A tyrosine on a helix, with phenylalanines around it, marked the binding site on the target, a relaxase/mobilization nuclease domain-containing protein from Phascolarctobacterium (possibly a single domain of it). The binder was a 116-residue nanobody, numbered here sequentially along its chain. All structures and outcomes below are a model's predictions and have not been verified by experiment.

Target sequence: MAIVKTTTQNPKTLHGILQYIEDPNKTTSAFTSGSGISANYALEEMNLVKYVHHKTDRRQYKQFIVSFNEQESIMLSNEFLHQLAKEISKYFSFAYHTFWAIHLDNKNKHIHFIVNSVNTFTGEKLSFWKQELCDFKLFVDKLIQSYGLTPVKMYSHKASDEKQ

Starting nanobody: QVQLVESGGGLVRTGGSLRLSCAASGSDIGAIRFKWYRQAPGLQREWIATIFFGDIPVYASSVEGRFTGSRENEETVYLYLNNLEPEDTAVYYCEVLVFRTGKYYWGQGTQVTVSS

Predicted structure:
Amino acid sequence: MAIVKTTTQNPKTLHGILQYIEDPNKTTSAFTSGSGISANYALEEMNLVKYVHHKTDRRQYKQFIVSFNEQESIMLSNEFLHQLAKEISKYFSFAYHTFWAIHLDNKNKHIHFIVNSVNTFTGEKLSFWKQELCDFKLFVDKLIQSYGLTPVKMYSHKASDEKQ
Amino acid sequence: QVQLVESGGGLVRTGGSLRLSCAASGSDIGAIRFKWYRQAPGLQREWIATIFFGDIPVYASSVEGRFTGSRENEETVYLYLNNLEPEDTAVYYCEVLVFRTGKYYWGQGTQVTVSS
């Protein structure tokens, strides 16, 4: 069962967080990409959206992390994780520029998603309530299941959908 | 800007089947997420299914195995109601989230009545 979490904004700048998650000790360019943007120009393209919509202050991004336990990490190839990350990123990239990196420096592989704080089309700031995080987690779990992968933690005598 | 049309409700006997539909319309909607709810007389609204983009369904335990959601296309979903029982009598509602705008829309509901 993949763990989905969000973090406080640290570093506070978009440049800082992109630089942090692109650390060559944790990932390579083959396992980073952008959705709605070019990976090489993620900072510039995301900041342009903020500038165009006049929302350059306050929260700069939202980070989501999808983490796999050691057993899942062994079963999932890095190439499959790349494909999965792209599909997961669509959840945000319909509305927000999104950059992601797969971190491979740990037994527990994980994917960092950096979502721009400003909607590309409307200029509204990303609002993410507890229910939206629950829905995102459900989407991630069911997307993984749709590839024929069933995490062990999801098997509990036909678990209720409301509790996921 | 977005209009929802629910249809397919009606009167059926116990053990019968119905197909509900929810169609979203508007210019350039983009990706949407559908949820189905129902509300029986005197009860609170109950979530019964979510259909994400990419036709990925999730069901409440109360209907899993009997109800099936599927996406016809980006703007239309069906909910197949099988082996209906009187307890399934309710007004069935569709909720849509438009990802591009973050806006939520609700339909007017469609009545399902299951007779003994």

That tyrosine, the target's Tyr91, met the binder's Phe52, Phe53 and Phe99, while the binder's Arg33 and Lys35 formed salt bridges with the target's Asp135. Each variant was built on, and compared with, the best design so far, called the template. Edited positions belong to the binder, and their contacts to the target.

## Variant 1: A31F, Y59E

Ala31 in CDR1 touched Phe94, while Tyr59 in CDR2 had no lasting contact. The model suggested that A31F and Y59E may render the binder far less potent at binding than the template. No reliable pose emerged, and a crowded ring at 31 could not be distinguished from an unwelcome charge at 59.

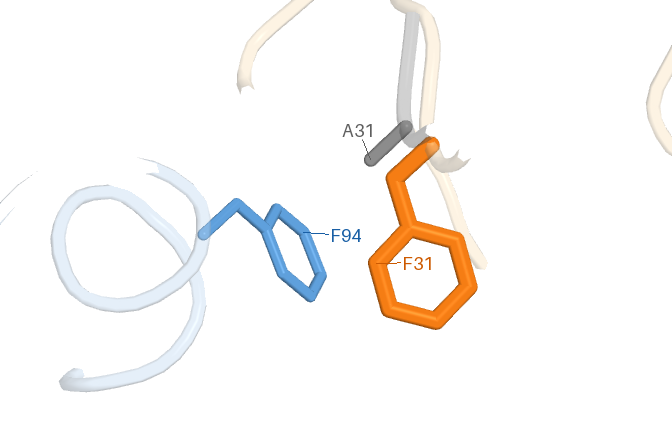
A31F beside the target's Phe94, with the old side chain gray, the new one orange and target residues blue. The close-ups each come from a single predicted structure, whose polar contacts are dashed; the text counts only contacts that most of the models share.

## Variant 2: F52W, G54L, K103R

In CDR2, Phe52 lay against Tyr91, Asp135, Leu138 and Phe139, and Gly54 made no regular contact. Lys103 in CDR3 grazed Glu124. Carrying F52W, G54L and K103R, the binder was predicted to attach far less firmly. Its placement was uncertain. Losing glycine's flexibility may have strained CDR2, but no edit was isolated.

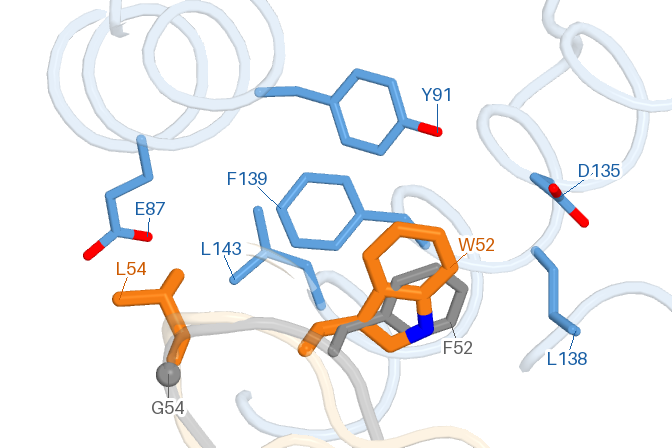
F52W and G54L near the target's Tyr91, Asp135, Leu138 and Phe139.

## Variant 3: F52Y, F53P

Phe52 and Phe53 shared Tyr91 and Phe139, and Phe53 also reached Lys90 and Phe94. With F52Y and F53P, predicted association was strongly disfavored relative to the template. The model settled on no pose. A hydroxyl may have suited this greasy patch poorly, and proline both removed a ring and constrained the backbone.

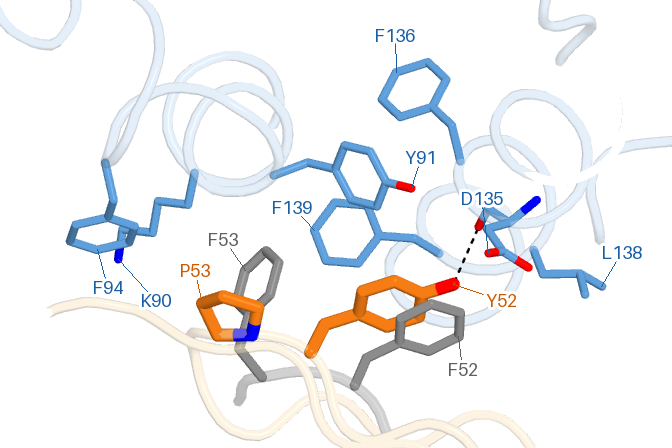
F52Y and F53P with the target's Lys90, Tyr91, Phe94 and Phe139.

## Variant 4: V98L

Val98 in CDR3 had no consistent contact with the target. By prediction, V98L may render the binder much less potent. No dependable pose was found, and the contacts did not explain why. An effect on the loop's own shape was possible.

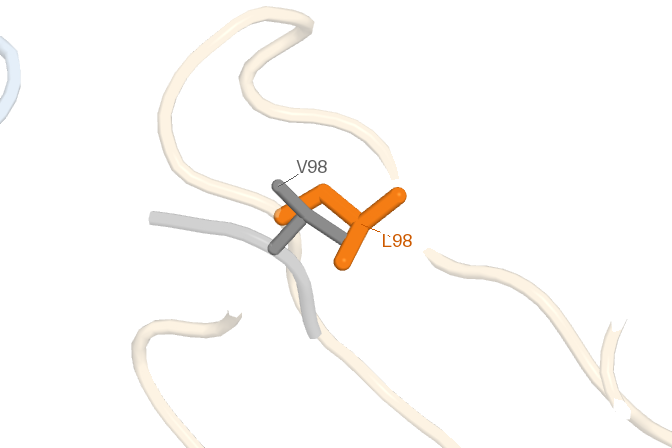
V98L, with no target residue close enough to be drawn.

## Variant 5: F53R, Y59N, F99L

Phe53 and CDR3's Phe99 both rested on Tyr91 and Phe94, while Tyr59 had no steady partner. Carrying F53R, Y59N and F99L, the binder was expected to attach much less firmly. The complex could not be modelled with confidence. Arginine placed a positive charge by aromatic rings and Lys90, a plausible but unisolated cause.

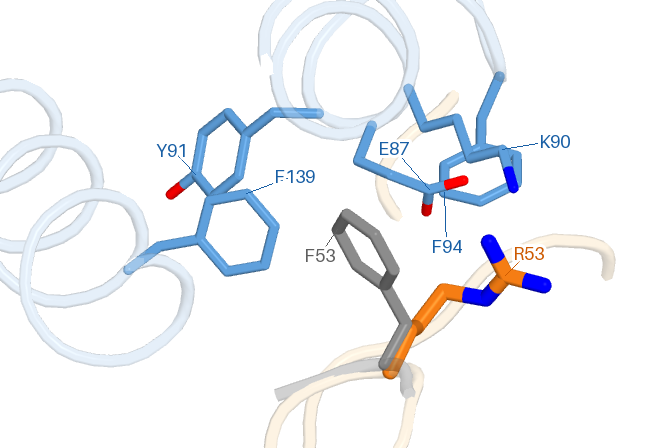
F53R, laid onto the template's pose, near the target's Lys90, Tyr91 and Phe94.

## Variant 6: F99R

Phe99 leaned on Tyr91 and Phe94. For the binder carrying F99R, computed association was disfavored relative to the template. Arg99 kept Phe94 but lost Tyr91, and the binder's Arg33 gained a salt bridge to Glu132. A long, charged side chain probably fitted this aromatic edge poorly.

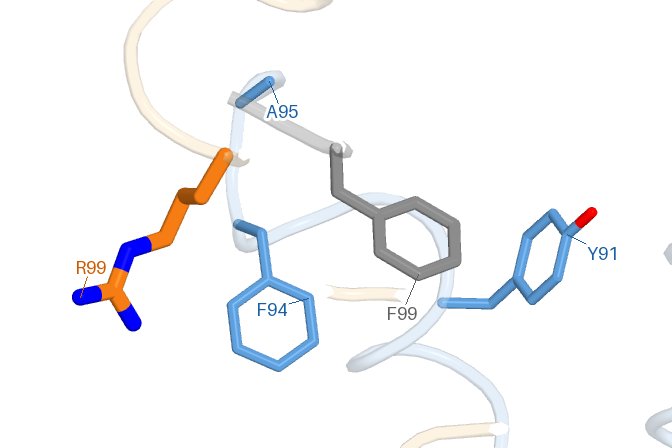
F99R beside the target's Tyr91, Phe94 and Ala95.

## Variant 7: V58L, F99Q

Val58 in CDR2 touched Lys142, and Phe99 touched Tyr91 and Phe94. The prediction was that V58L and F99Q may render the binder far less potent. No convincing pose remained. Extra bulk at 58 or a polar amide at 99 could have been responsible.

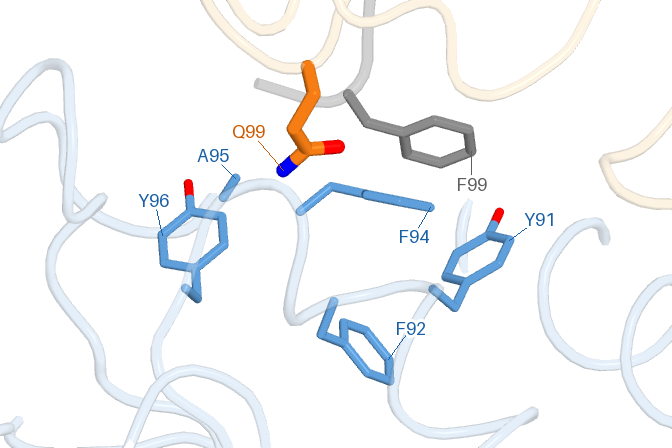
F99Q, laid onto the template's pose, near the target's Tyr91, Phe94 and Tyr96.

## Variant 8: F53Y, R100V

Phe53 sat among Lys90, Tyr91, Phe94 and Phe139. Arg100 in CDR3 lay against Phe121 and hydrogen-bonded through its backbone to Asn119. Carrying F53Y and R100V, the binder was predicted to attach far less firmly. Its pose was unresolved. Burying a hydroxyl at 53 may have been costly, though the shorter side chain at 100 could also have contributed.

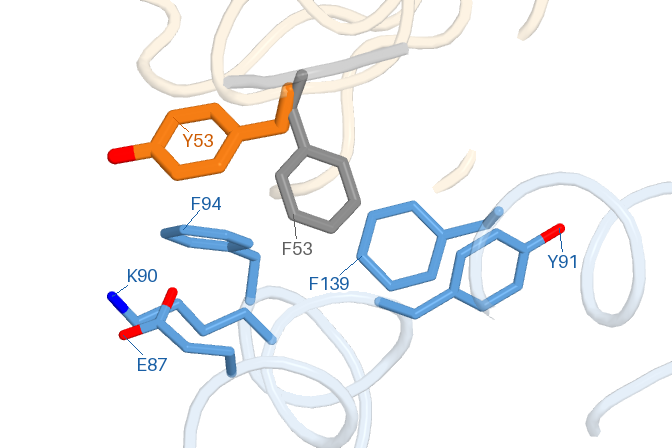
F53Y among the target's Lys90, Tyr91, Phe94 and Phe139.

## Variant 9: V58A, F99A

Val58 met Lys142, while Phe99 met Tyr91 and Phe94. With V58A and F99A, predicted association was favored over the template, and this variant replaced it.

Ala58 reached Leu138 as well as Lys142, and Ala99 retained only Phe94. Elsewhere, the binder's Ile32 picked up Tyr91, while its Ala31 left Phe94 and its Ile56 left Phe139. Smaller side chains may have let the binder settle differently, although neither edit could be credited alone.

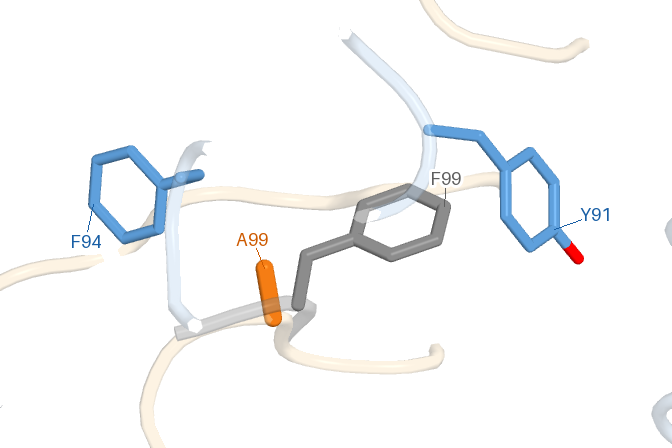
F99A beside the target's Tyr91 and Phe94.

## Variant 10: F52W, I56V, P57T

In CDR2, Phe52 contacted Tyr91, Asp135, Leu138 and Phe139, Ile56 contacted Lys142 and Leu143, and Pro57 brushed Lys142. The model indicated that F52W, I56V and P57T may render the binder more potent, and they entered the template.

Trp52 traded Tyr91 for Lys142 and hydrogen-bonded to Asp135. Val56 added Phe139, and Thr57 remained marginal. The binder's Arg33 also bridged to Glu132 and pressed against Asp135. The broader indole and shorter valine plausibly fitted this helix together. F52W had also appeared in variant 2, so its effect evidently depended on the other residues present.

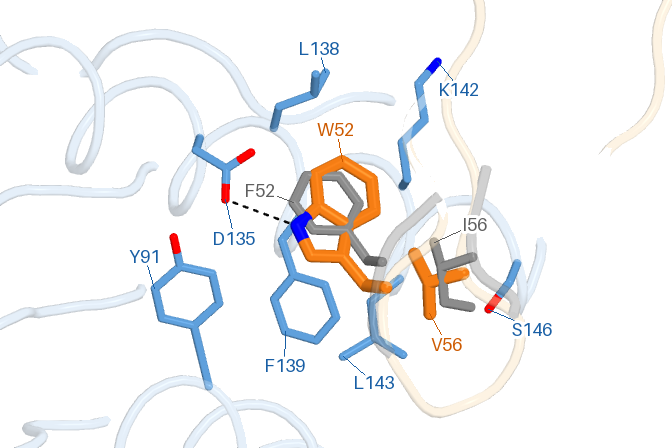
F52W and I56V along the target's Asp135, Leu138, Phe139, Lys142 and Leu143.

## Variant 11: G102F

Gly102 in CDR3 had no lasting contact. Carrying G102F, the binder was predicted to attach more firmly, and this became the template.

Phe102 nestled against Tyr91, Phe92, Tyr96 and Leu126, and the binder's Lys103 formed a salt bridge with Glu124. Arg33 lost its newly gained contacts, and Trp52 its hydrogen bond. Filling a vacant hydrophobic patch apparently outweighed those losses.

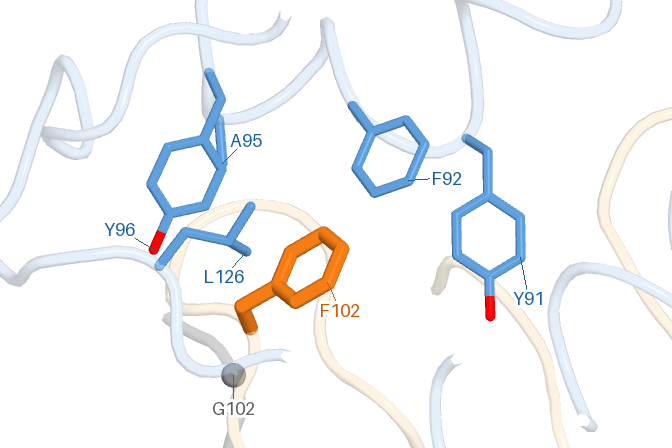
G102F among the target's Tyr91, Phe92, Tyr96 and Leu126.

## Variant 12: F102W, K103R

Phe102 occupied that patch, and Lys103 paired with Glu124. With F102W and K103R, computed association was about on par with the template, which was retained. Trp102 kept the same neighbors and hydrogen-bonded to the backbone of Ser127, but Arg103 only skimmed Glu124. The gain and loss may have cancelled.

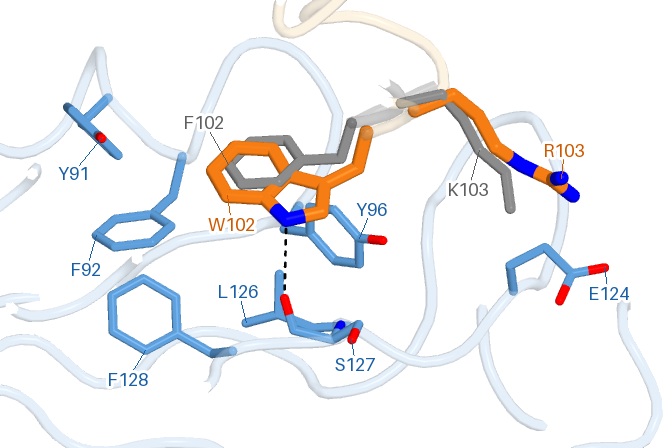
F102W and K103R near the target's Tyr91, Tyr96, Glu124, Leu126 and Ser127.

## Variant 13: K35R, V56D, A58L

Lys35 in CDR1 paired with Asp135. Val56 lay against Phe139, Lys142 and Leu143, and Ala58 against Leu138 and Lys142. By prediction, K35R, V56D and A58L may render the binder far less potent. No trustworthy pose resulted. Aspartate put a charge on a largely hydrophobic surface, and leucine at 58 again accompanied a large setback, but the causes were not separated.

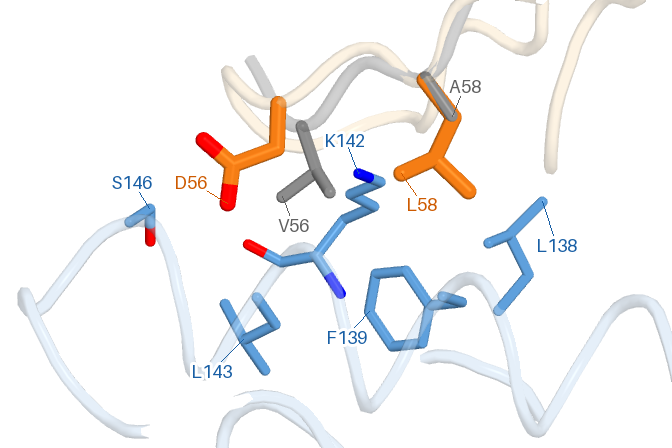
V56D and A58L, laid onto the template's pose, near the target's Leu138, Phe139, Lys142 and Leu143.

## Variant 14: A99P

Ala99 touched Phe94. Carrying A99P, the binder was expected to attach less firmly. Pro99 still touched Phe94, and the binder's Trp52 regained its packing and hydrogen bond with Asp135, so the contacts did not account for the decline. Proline may have restricted the CDR3 backbone.

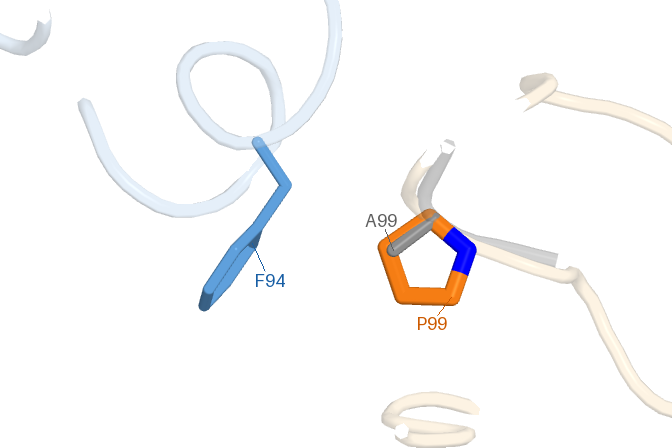
A99P beside the target's Phe94.

## Variant 15: F53M, R100V, K103I

Phe53 now contacted Lys90, Tyr91 and Phe139. Arg100 engaged Asn119 and Phe121, and Lys103 paired with Glu124. With F53M, R100V and K103I, predicted association was disfavored relative to the template.

Met53 lost Lys90, and Ile103 had no steady partner. Val100 preserved both the backbone hydrogen bond and the Phe121 contact, and the binder's Trp52 again bonded to Asp135. The missing ring or salt bridge therefore seemed the likelier cause.

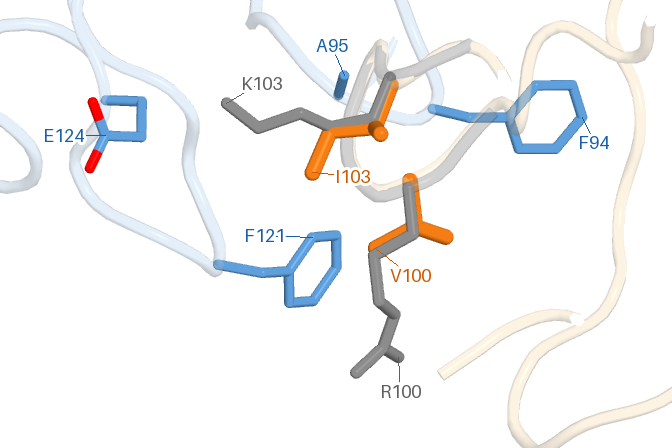
R100V and K103I near the target's Phe121 and Glu124.

## Variant 16: I32V, Y104N

Ile32 in CDR1 touched Tyr91, and Tyr104 in CDR3 hydrogen-bonded to Glu132. The model suggested that I32V and Y104N may leave the binder about equally potent, and the template was kept. Val32 still reached Tyr91, while Asn104 made no regular contact. The lost hydrogen bond probably contributed little.

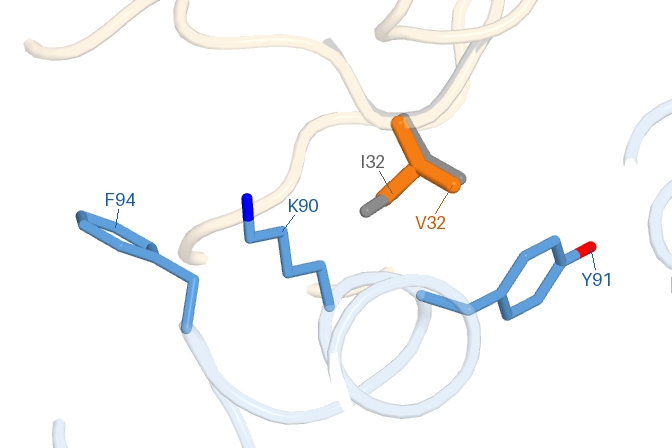
I32V near the target's Lys90, Tyr91 and Phe94.

## The resulting design

The best design was variant 11, carrying F52W, I56V, P57T, V58A, F99A and G102F. It was predicted to bind far better than the starting nanobody, with a confidently modelled interface.

Final nanobody: QVQLVESGGGLVRTGGSLRLSCAASGSDIGAIRFKWYRQAPGLQREWIATIWFGDVTAYASSVEGRFTGSRENEETVYLYLNNLEPEDTAVYYCEVLVARTFKYYWGQGTQVTVSS

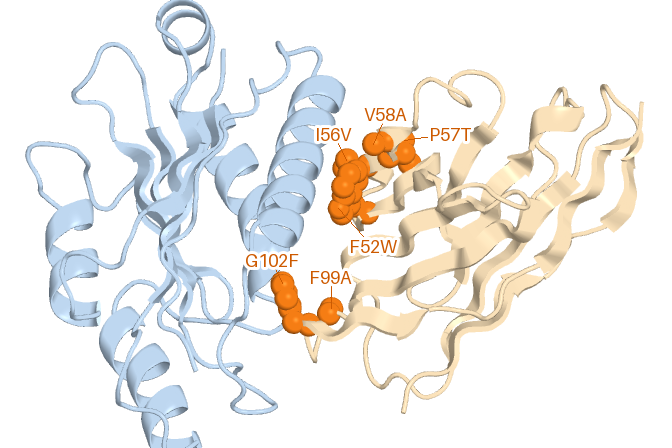
The whole final complex, with the target pale blue, the binder pale orange and side chains that differ from the start as orange spheres.

The predictions favored a binder that covered this target's hydrophobic surface with well-placed rings. The clearest case was an aromatic side chain at binder position 102, against the target's Tyr91, Phe92, Tyr96 and Leu126. Trp52 and Phe53 covered the stretch around the target's Tyr91, Leu138 and Phe139, alongside small nonpolar residues at 56 and 58, with alanine at 99 facing Phe94. Most of these choices were tested only in combination.

The favored design also kept positive side chains at 33 and 35 for the target's Asp135, and lysine at 103 for Glu124. Position 100 bonded to Asn119 through its backbone, while 32 and 104 appeared tolerant. Single edits argued against leucine at 98 and arginine or proline at 99. Less directly, the predictions disfavored replacing Phe53, placing an acid at 56 or enlarging 58 to leucine.